# Antibody Fv variants against bacterial acyl carrier protein

The target is bacterial acyl carrier protein: MVFDKVKQIIAEELSIEAEDIKLESKLQEDLGADSLDAVEIIMAIEEEFDIEIDDNEVVKIKTVKNIVDYIEQTK

The starting Fv, numbered sequentially along each chain: VH: QVQLQESGPGLVKPSQTLSLTCSFSGFSLSMASIGVGWIRQPSGKGLEWLAHIYRDDDKYYNPSLKSRLTISKDTSKNQVSLKITSVTAADTAVYFCARGGKRVGAFDSWGQGTLVTVSS VL: DIQMTQSTSSLSASVGDRVTITCRASQSVGRYLNWYQQKPGKAVKLLIYWYSFLASGVPSRFSGSGSGTDYTLTISSLQQEDFATYFCQQGYSTPLTFGQGTKLEIK

Backbone model:
């Protein structure tokens, strides 16, 4: 499942429990990532899924669902 | 807020070891791809990257100085330290510590810097 | 090592001017070109990351662009607080390297 892989990447990057991560979770407000952390997470996801997210789309990503939707849209 | 503050000896004699400490708040080295680096600036000159360190002791050194540099961290104190051995007058500079992202490749928060003068 | 060149070491300009500062990389660094502002006695400030994205809290009069190995920082209407030294930096590979700086002075 895309969500399960995304959740594990975020949990590892932020040193938080995967069970605390929901699709609706906001990277900054809910998970404690600042703007630098958020971009770092998105780039780690690009590496894992071997995809390229357009720079203009990277800066629009706010929630875990945004990430999952982008990945599912591009397969 | 993210804040970083350098502390150092001010004056160091040639051939001795320069020790610097960066104390920071508003973040921790608990995030895999967020780290702290050291950059220096001789008077009236440009910026020179020295080293940076990440959570898992992933360390990077400027190869032009690498044999003289040691970077380390104390996660419980939110501190990163840099040692430069065998200093000369060429090591006189303002020393900055800064937070950066491994993948973004930028330093988004900097300390105000601390001047170190190498003089007998 | 990737050399970053800012061919202009100082610029004179007046408040209200449109100012451009250039930076060239010795090889491709892709998106990994950042711009910083430095004023005497103050912490260095990140202005632009990924050659064109404003860092948090940076006024919209600052913008960045790039083509090939050439990158530009633009200030659309210069303000009194913008007189400073500006550095580019590549974040593509270690050793991380900076341009030598461009000092922006009052004309």
């Amino acid at each position: 499942m895309v969500f399960d892989k995304v959740k594990q990447i975020i949990a590892e990057e932020l040193s938080i429990e995967a069970e605390d991560i929901k699709l609706e979770s906001k990277l900054q407000e809910d998970l404690g990532a600042d703007s630098l952390d958020a971009v770092e997470i998105i780039m780690a996801i690009e590496e894992e899924f071997d995809i390229e997210i357009d720079d203009n789309e990277v800066v629009k990503i706010k929630t875990v669902k945004n990430i999952v939707d982008y990945i599912e849209q591009t397969k | 807020q993210v804040q970083l503050q350098e502390s150092g000896p001010g004056l160091v004699k040639p051939s001795q070891t320069l020790s610097l400490t960066c104390s920071f708040s508003g973040f921790s080295l608990s995030m895999a791809s967020i780290g702290v680096g050291w950059i220096r600036q001789p008077s009236g000159k440009g910026l020179e990257w020295l080293a940076h360190i990440y959570r898992d002791d992933d360390k990077y050194y400027n190869p032009s100085l690498k044999s003289r540099l040691t970077i380390s961290k104390d996660t419980s104190k939110n501190q990163v330290s840099l040692k430069i051995t065998s200093v000369t007058a060429a090591d006189t500079a303002v020393y900055f510590c800064a937070r950066g992202g491994k993948r973004v490749g930028a330093f988004d928060s900097w300390g105000q810097g601390t001047l170190v003068t190498v003089s007998s | 090592d990737i050399q970053m060149t800012q061919s202009t070491s100082s610029l004179s300009a007046s408040v209200g001017d449109r100012v451009t500062i250039t930076c060239r990389a010795s090889q491709s660094v892709g998106r990994y070109l950042n711009w910083y502002q430095q004023k005497p006695g103050k912490a260095v400030k990140l202005l632009i990351y990924w050659y064109s994205f404003l860092a948090s809290g940076v006024p919209s009069r600052f913008s960045g662009s790039g083509s090939g190995t050439d990158y530009t920082l633009t200030i659309s209407s210069l303000q009194q607080e913008d007189f400073a030294t500006y550095f580019c930096q590549q974040g593509y590979s270690t050793p991380l390297t900076f341009g030598q700086g461009t000092k922006l002075e009052i004309k």

All structures and outcomes here are computed predictions; binding has not been measured.

## Round 1: heavy-chain G101R

G101R probably leaves the Fv binding the target far more tightly. The CDR-H3 glycine only grazes target L36 and E40, whereas arginine rests against both and forms salt bridges with target D34 and D37. Placing a positive charge beside this acidic pair likely drives the gain. Light-chain Y49 and Y51 also gain hydrogen bonds, while heavy-chain I34 loses its contact. This variant becomes the template for further changes.

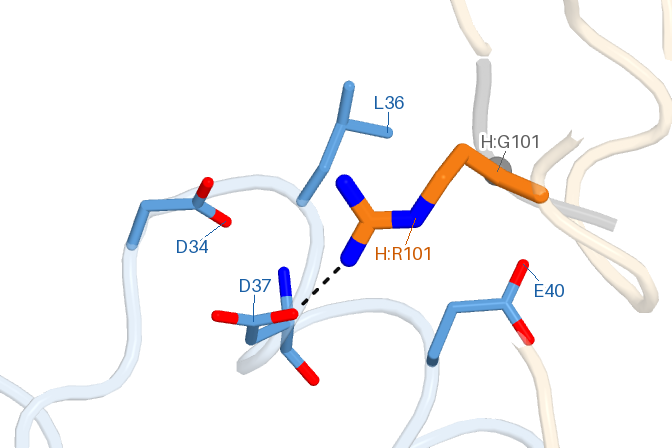
Heavy-chain G101R with target D34, L36, D37 and E40 (old side chain gray, new orange, target residues blue). These views use one predicted model apiece and draw its polar contacts as dashes; the description keeps to bonds found in a majority of the models.

## Round 2: heavy-chain K102G

For K102G, the predicted call is far worse, and the template stands. This CDR-H3 lysine hydrogen-bonds to target E40 through its backbone; with glycine, the Fv cannot be placed reliably. Glycine could make the same bond, so its flexibility may be unsettling the loop.

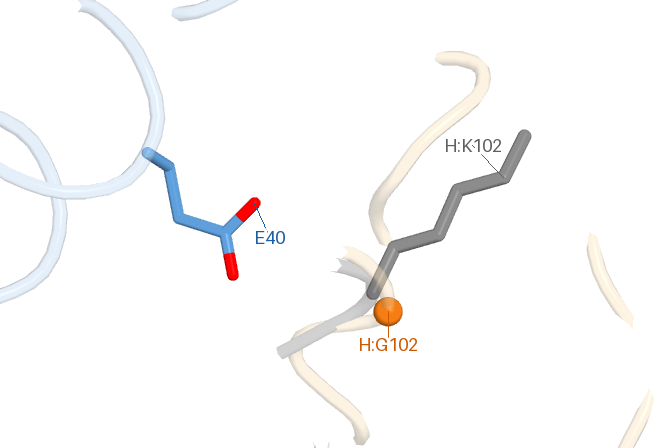
Heavy-chain K102G with target E40.

## Round 3: heavy-chain V104I

In the model, V104I renders the Fv stickier toward the target. Isoleucine keeps this CDR-H3 valine's packing against target L36 and E40 and its backbone hydrogen bond to E40, and also reaches target V39. The extra carbon plausibly covers more of the helix's nonpolar surface. The change joins the template.

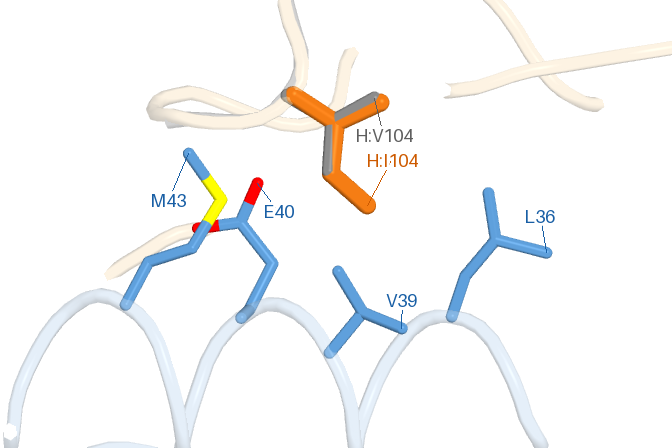
Heavy-chain V104I with target L36, V39, E40 and M43.

## Round 4: heavy-chain S33R

For the S33R variant, predicted affinity falls sharply relative to the template. The CDR-H1 serine hydrogen-bonds to target E13 and E40. Arginine forms a salt bridge with E13 but leaves E40, and heavy-chain S30 and A32 lose their hydrogen bonds to target S15 and E12. Its bulk appears to displace the loop despite a suitable charge, so serine stays.

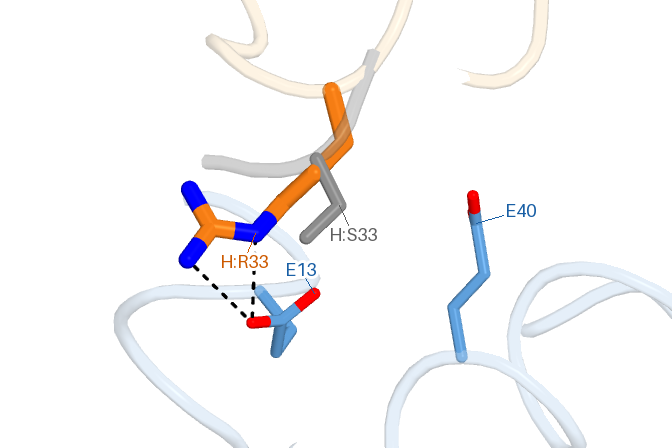
Heavy-chain S33R with target E13 and E40.

## Round 5: heavy-chain R103M

R103M is expected to leave the Fv binding much less tightly and is dropped. This CDR-H3 arginine forms salt bridges with target E13, E40 and E47 and lies against M43 and A44. The methionine variant yields no dependable complex, suggesting that a long side chain without charge is not enough in this acidic cluster.

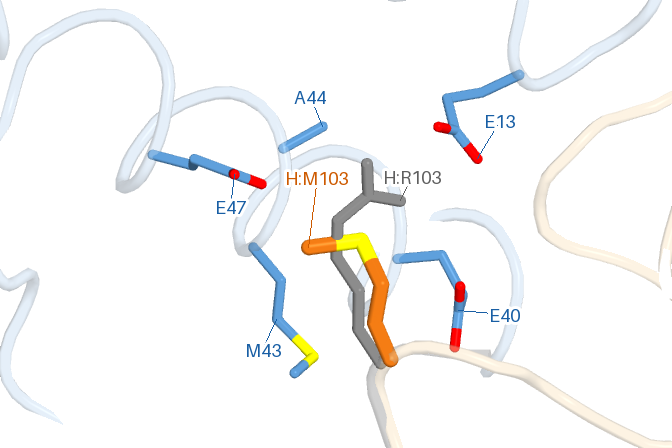
Heavy-chain R103M with target E13, E40, M43, A44 and E47.

## Round 6: heavy-chain M31H

The computed verdict on M31H is far worse. Methionine in CDR-H1 sits against target L14; with histidine, the binding arrangement becomes uncertain. A rigid, polar ring may suit the leucine less well than a flexible, nonpolar chain. The template keeps methionine.

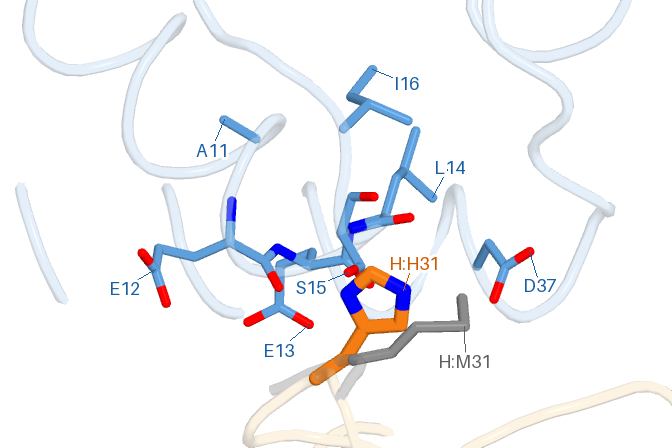
Heavy-chain M31H, laid onto the template's pose, with target E12, E13, L14 and S15 among the residues drawn.

## Round 7: heavy-chain S33W

As modelled, S33W makes the Fv far less sticky and is discarded. Serine's hydroxyl bonds to target E13 and E40, while the tryptophan variant has no trustworthy placement. As with arginine, the likely difficulty is a large side chain in a small polar space.

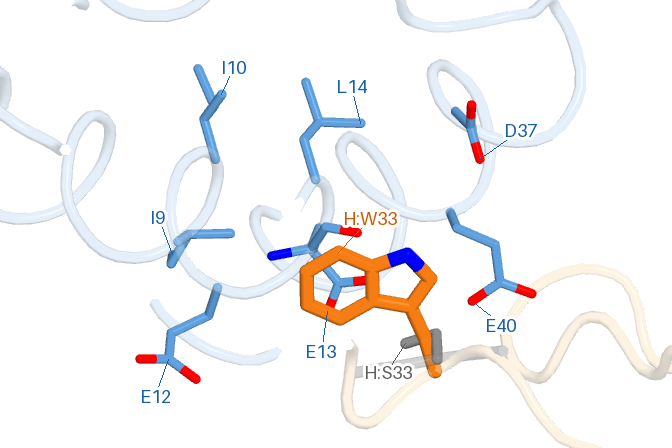
Heavy-chain S33W, laid onto the template's pose, with target residues including E13, L14, D37 and E40.

## Round 8: light-chain Y49K

With Y49K, computed affinity drops far below the template's. This framework tyrosine lies against target L36 and V39, and the lysine variant gives no well-defined complex. A charged chain is presumably a poor substitute for a ring on this hydrophobic patch. The change is not kept.

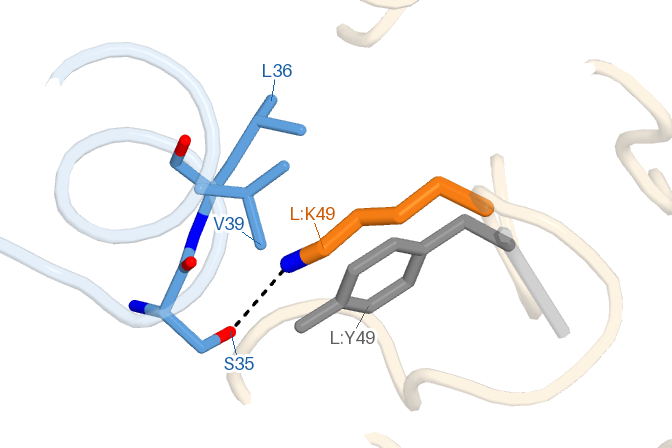
Light-chain Y49K with target S35, L36 and V39.

## Round 9: light-chain Y49V

Y49V is predicted to leave the Fv binding less tightly, so the template is unchanged. Valine keeps tyrosine's contact with target L36 but seems too short to reach V39. Light-chain S56 gains a hydrogen bond to target S35, while heavy-chain S30 and A32 lose theirs to target S15 and E12.

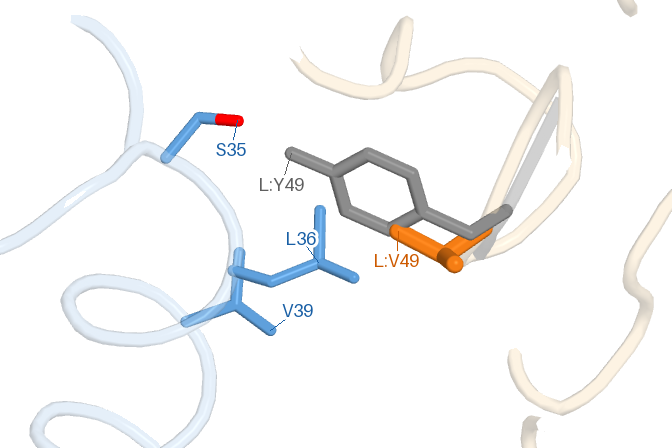
Light-chain Y49V with target S35, L36 and V39.

## Round 10: light-chain Y49F

The model's call on Y49F is far worse, and it is set aside. Phenylalanine lacks only tyrosine's hydroxyl, still meets target L36 and V39, and adds S35, so local packing does not explain the loss. As with valine, light-chain S56 gains a hydrogen bond while heavy-chain S30 and A32 lose theirs, perhaps reflecting a shift of the whole Fv.

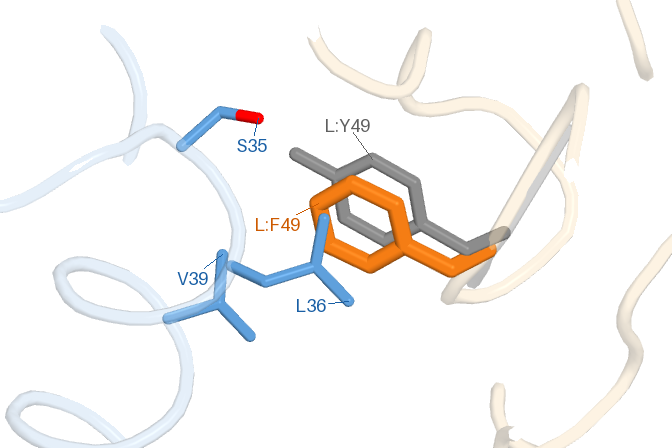
Light-chain Y49F with target S35, L36 and V39.

## Round 11: light-chain F53Y

In the prediction, F53Y renders the Fv less sticky. The CDR-L2 phenylalanine nestles against target V39, V58 and V59, whereas tyrosine only brushes D55 and V58. Light-chain Y51 also loses its hydrogen bond to target D55. A hydroxyl may be hard to bury among these valines, and phenylalanine stays.

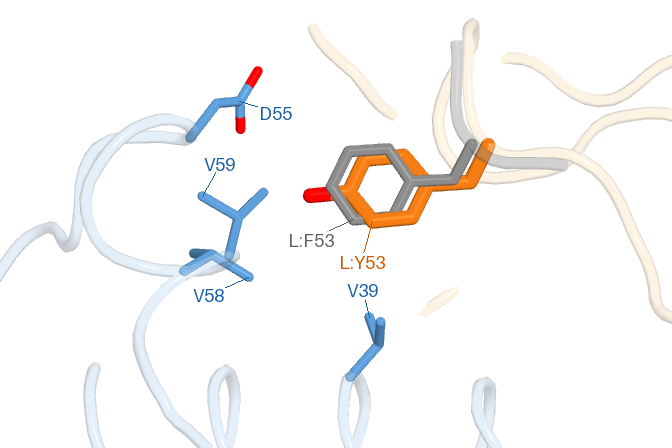
Light-chain F53Y with target V39, D55, V58 and V59.

## Round 12: heavy-chain R101Q

For the R101Q variant, modelled affinity falls steeply. Glutamine still touches target L36, but a hydrogen bond to D37 replaces the salt bridges with D34 and D37. Heavy-chain K102 also loses its backbone bond to target E40. This supports charge as a main reason for arginine's advantage, and the template retains it.

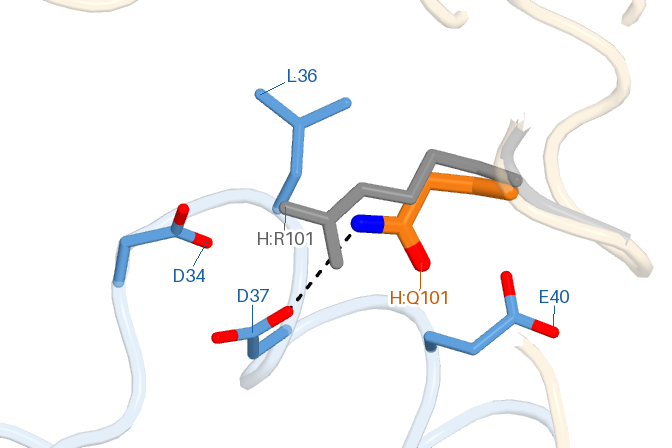
Heavy-chain R101Q with target D34, L36, D37 and E40.

## Round 13: light-chain Y49W

Y49W is expected to leave the Fv binding more tightly. Tryptophan preserves tyrosine's contacts with target L36 and V39 and extends to V59. Spanning these hydrophobic residues seems to outweigh losses nearby, including light-chain R31's salt bridge with target E46 and light-chain Y32's contact with target M43. The change enters the template.

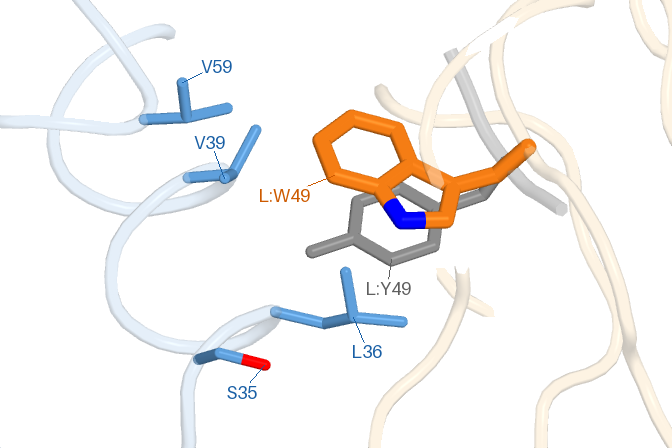
Light-chain Y49W with target S35, L36, V39 and V59.

## Round 14: heavy-chain K102L

For K102L, the predicted call is no real difference, so lysine stays. Leucine makes the same backbone hydrogen bond to target E40, although heavy-chain R101 no longer leans on that glutamate. Taken with the glycine result, this suggests that the position needs a side chain to steady the loop, but not a charge.

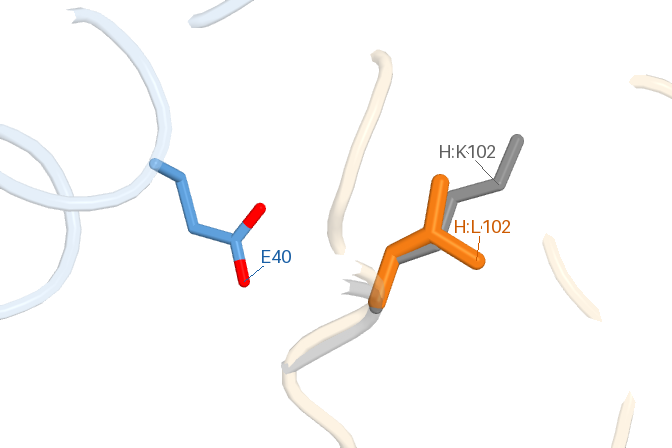
Heavy-chain K102L with target E40.

## Round 15: heavy-chain S33N

S33N makes the modelled Fv less sticky and is not carried forward. In the current template, serine hydrogen-bonds to target E13 and touches E40. Asparagine keeps the E40 contact but bonds to E13 through its backbone instead. Even a modestly larger polar group appears unable to stand in for the hydroxyl.

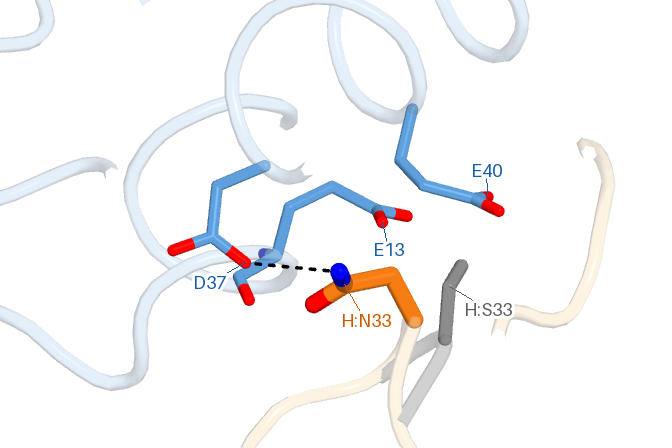
Heavy-chain S33N with target E13, D37 and E40.

## Round 16: heavy-chain D108L

With D108L, expected affinity falls far below the template's. Leucine removes a negative charge close to target D34 and keeps the contact with L36. However, heavy-chain R99 loses its salt bridge with target D34, and heavy-chain A32 its packing against target E12 and E13. The CDR-H3 aspartate may hold R99 in position, and it is retained.

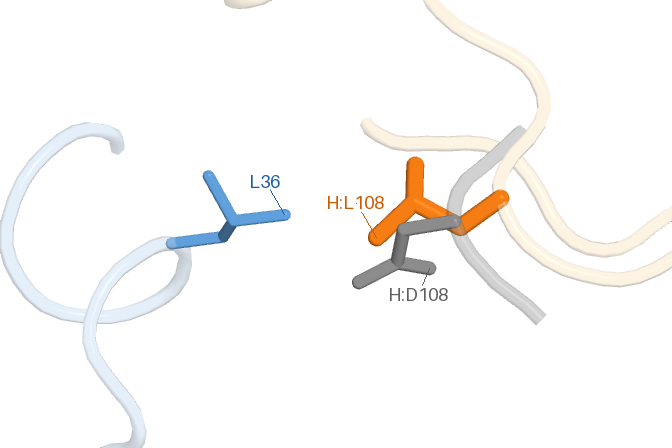
Heavy-chain D108L with target L36.

## Final design: heavy-chain G101R and V104I, light-chain Y49W

The best design is the template from round 13. It is predicted to be far better than the starting Fv, and its interface is modelled with confidence.

Final sequence: VH: QVQLQESGPGLVKPSQTLSLTCSFSGFSLSMASIGVGWIRQPSGKGLEWLAHIYRDDDKYYNPSLKSRLTISKDTSKNQVSLKITSVTAADTAVYFCARGRKRIGAFDSWGQGTLVTVSS VL: DIQMTQSTSSLSASVGDRVTITCRASQSVGRYLNWYQQKPGKAVKLLIWWYSFLASGVPSRFSGSGSGTDYTLTISSLQQEDFATYFCQQGYSTPLTFGQGTKLEIK

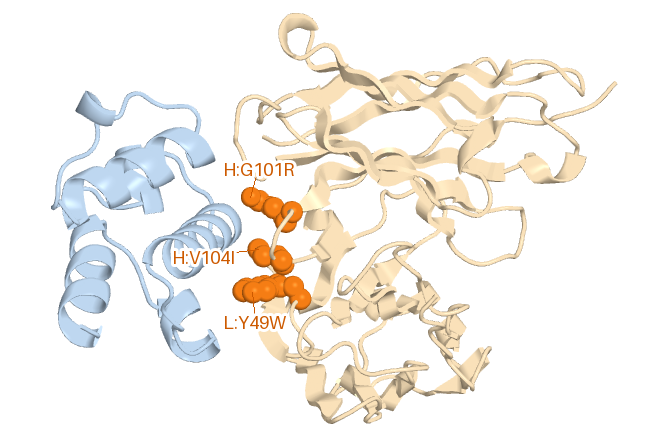
The final complex, with the target pale blue, the Fv pale orange and the side chains changed from the start as orange spheres.

The predictions favor positive charge facing the target's acidic residues. Heavy-chain R101 pairs with target D34 and D37, and heavy-chain R103 with target E13, E40 and E47; the neutral replacement tried at each fares far worse. Heavy-chain R99 adds a salt bridge with target D34, apparently supported by heavy-chain D108.

They also favor broad nonpolar coverage of target L36, V39 and V59, supplied by heavy-chain I104 and light-chain W49 and F53. In the heavy-chain CDR-H1 loop, M31 suits target L14 and the small hydroxyl of S33 suits target E13. Heavy-chain position 102 works through its backbone and accepts lysine or leucine.

On the heavy chain, the predictions disfavor histidine at 31, larger side chains at 33, glycine at 102 and leucine at 108, even though the last removes an apparent charge clash. On the light chain, they disfavor a hydroxyl at 53 and lysine, valine or phenylalanine at 49, where hydrophobicity alone is not enough.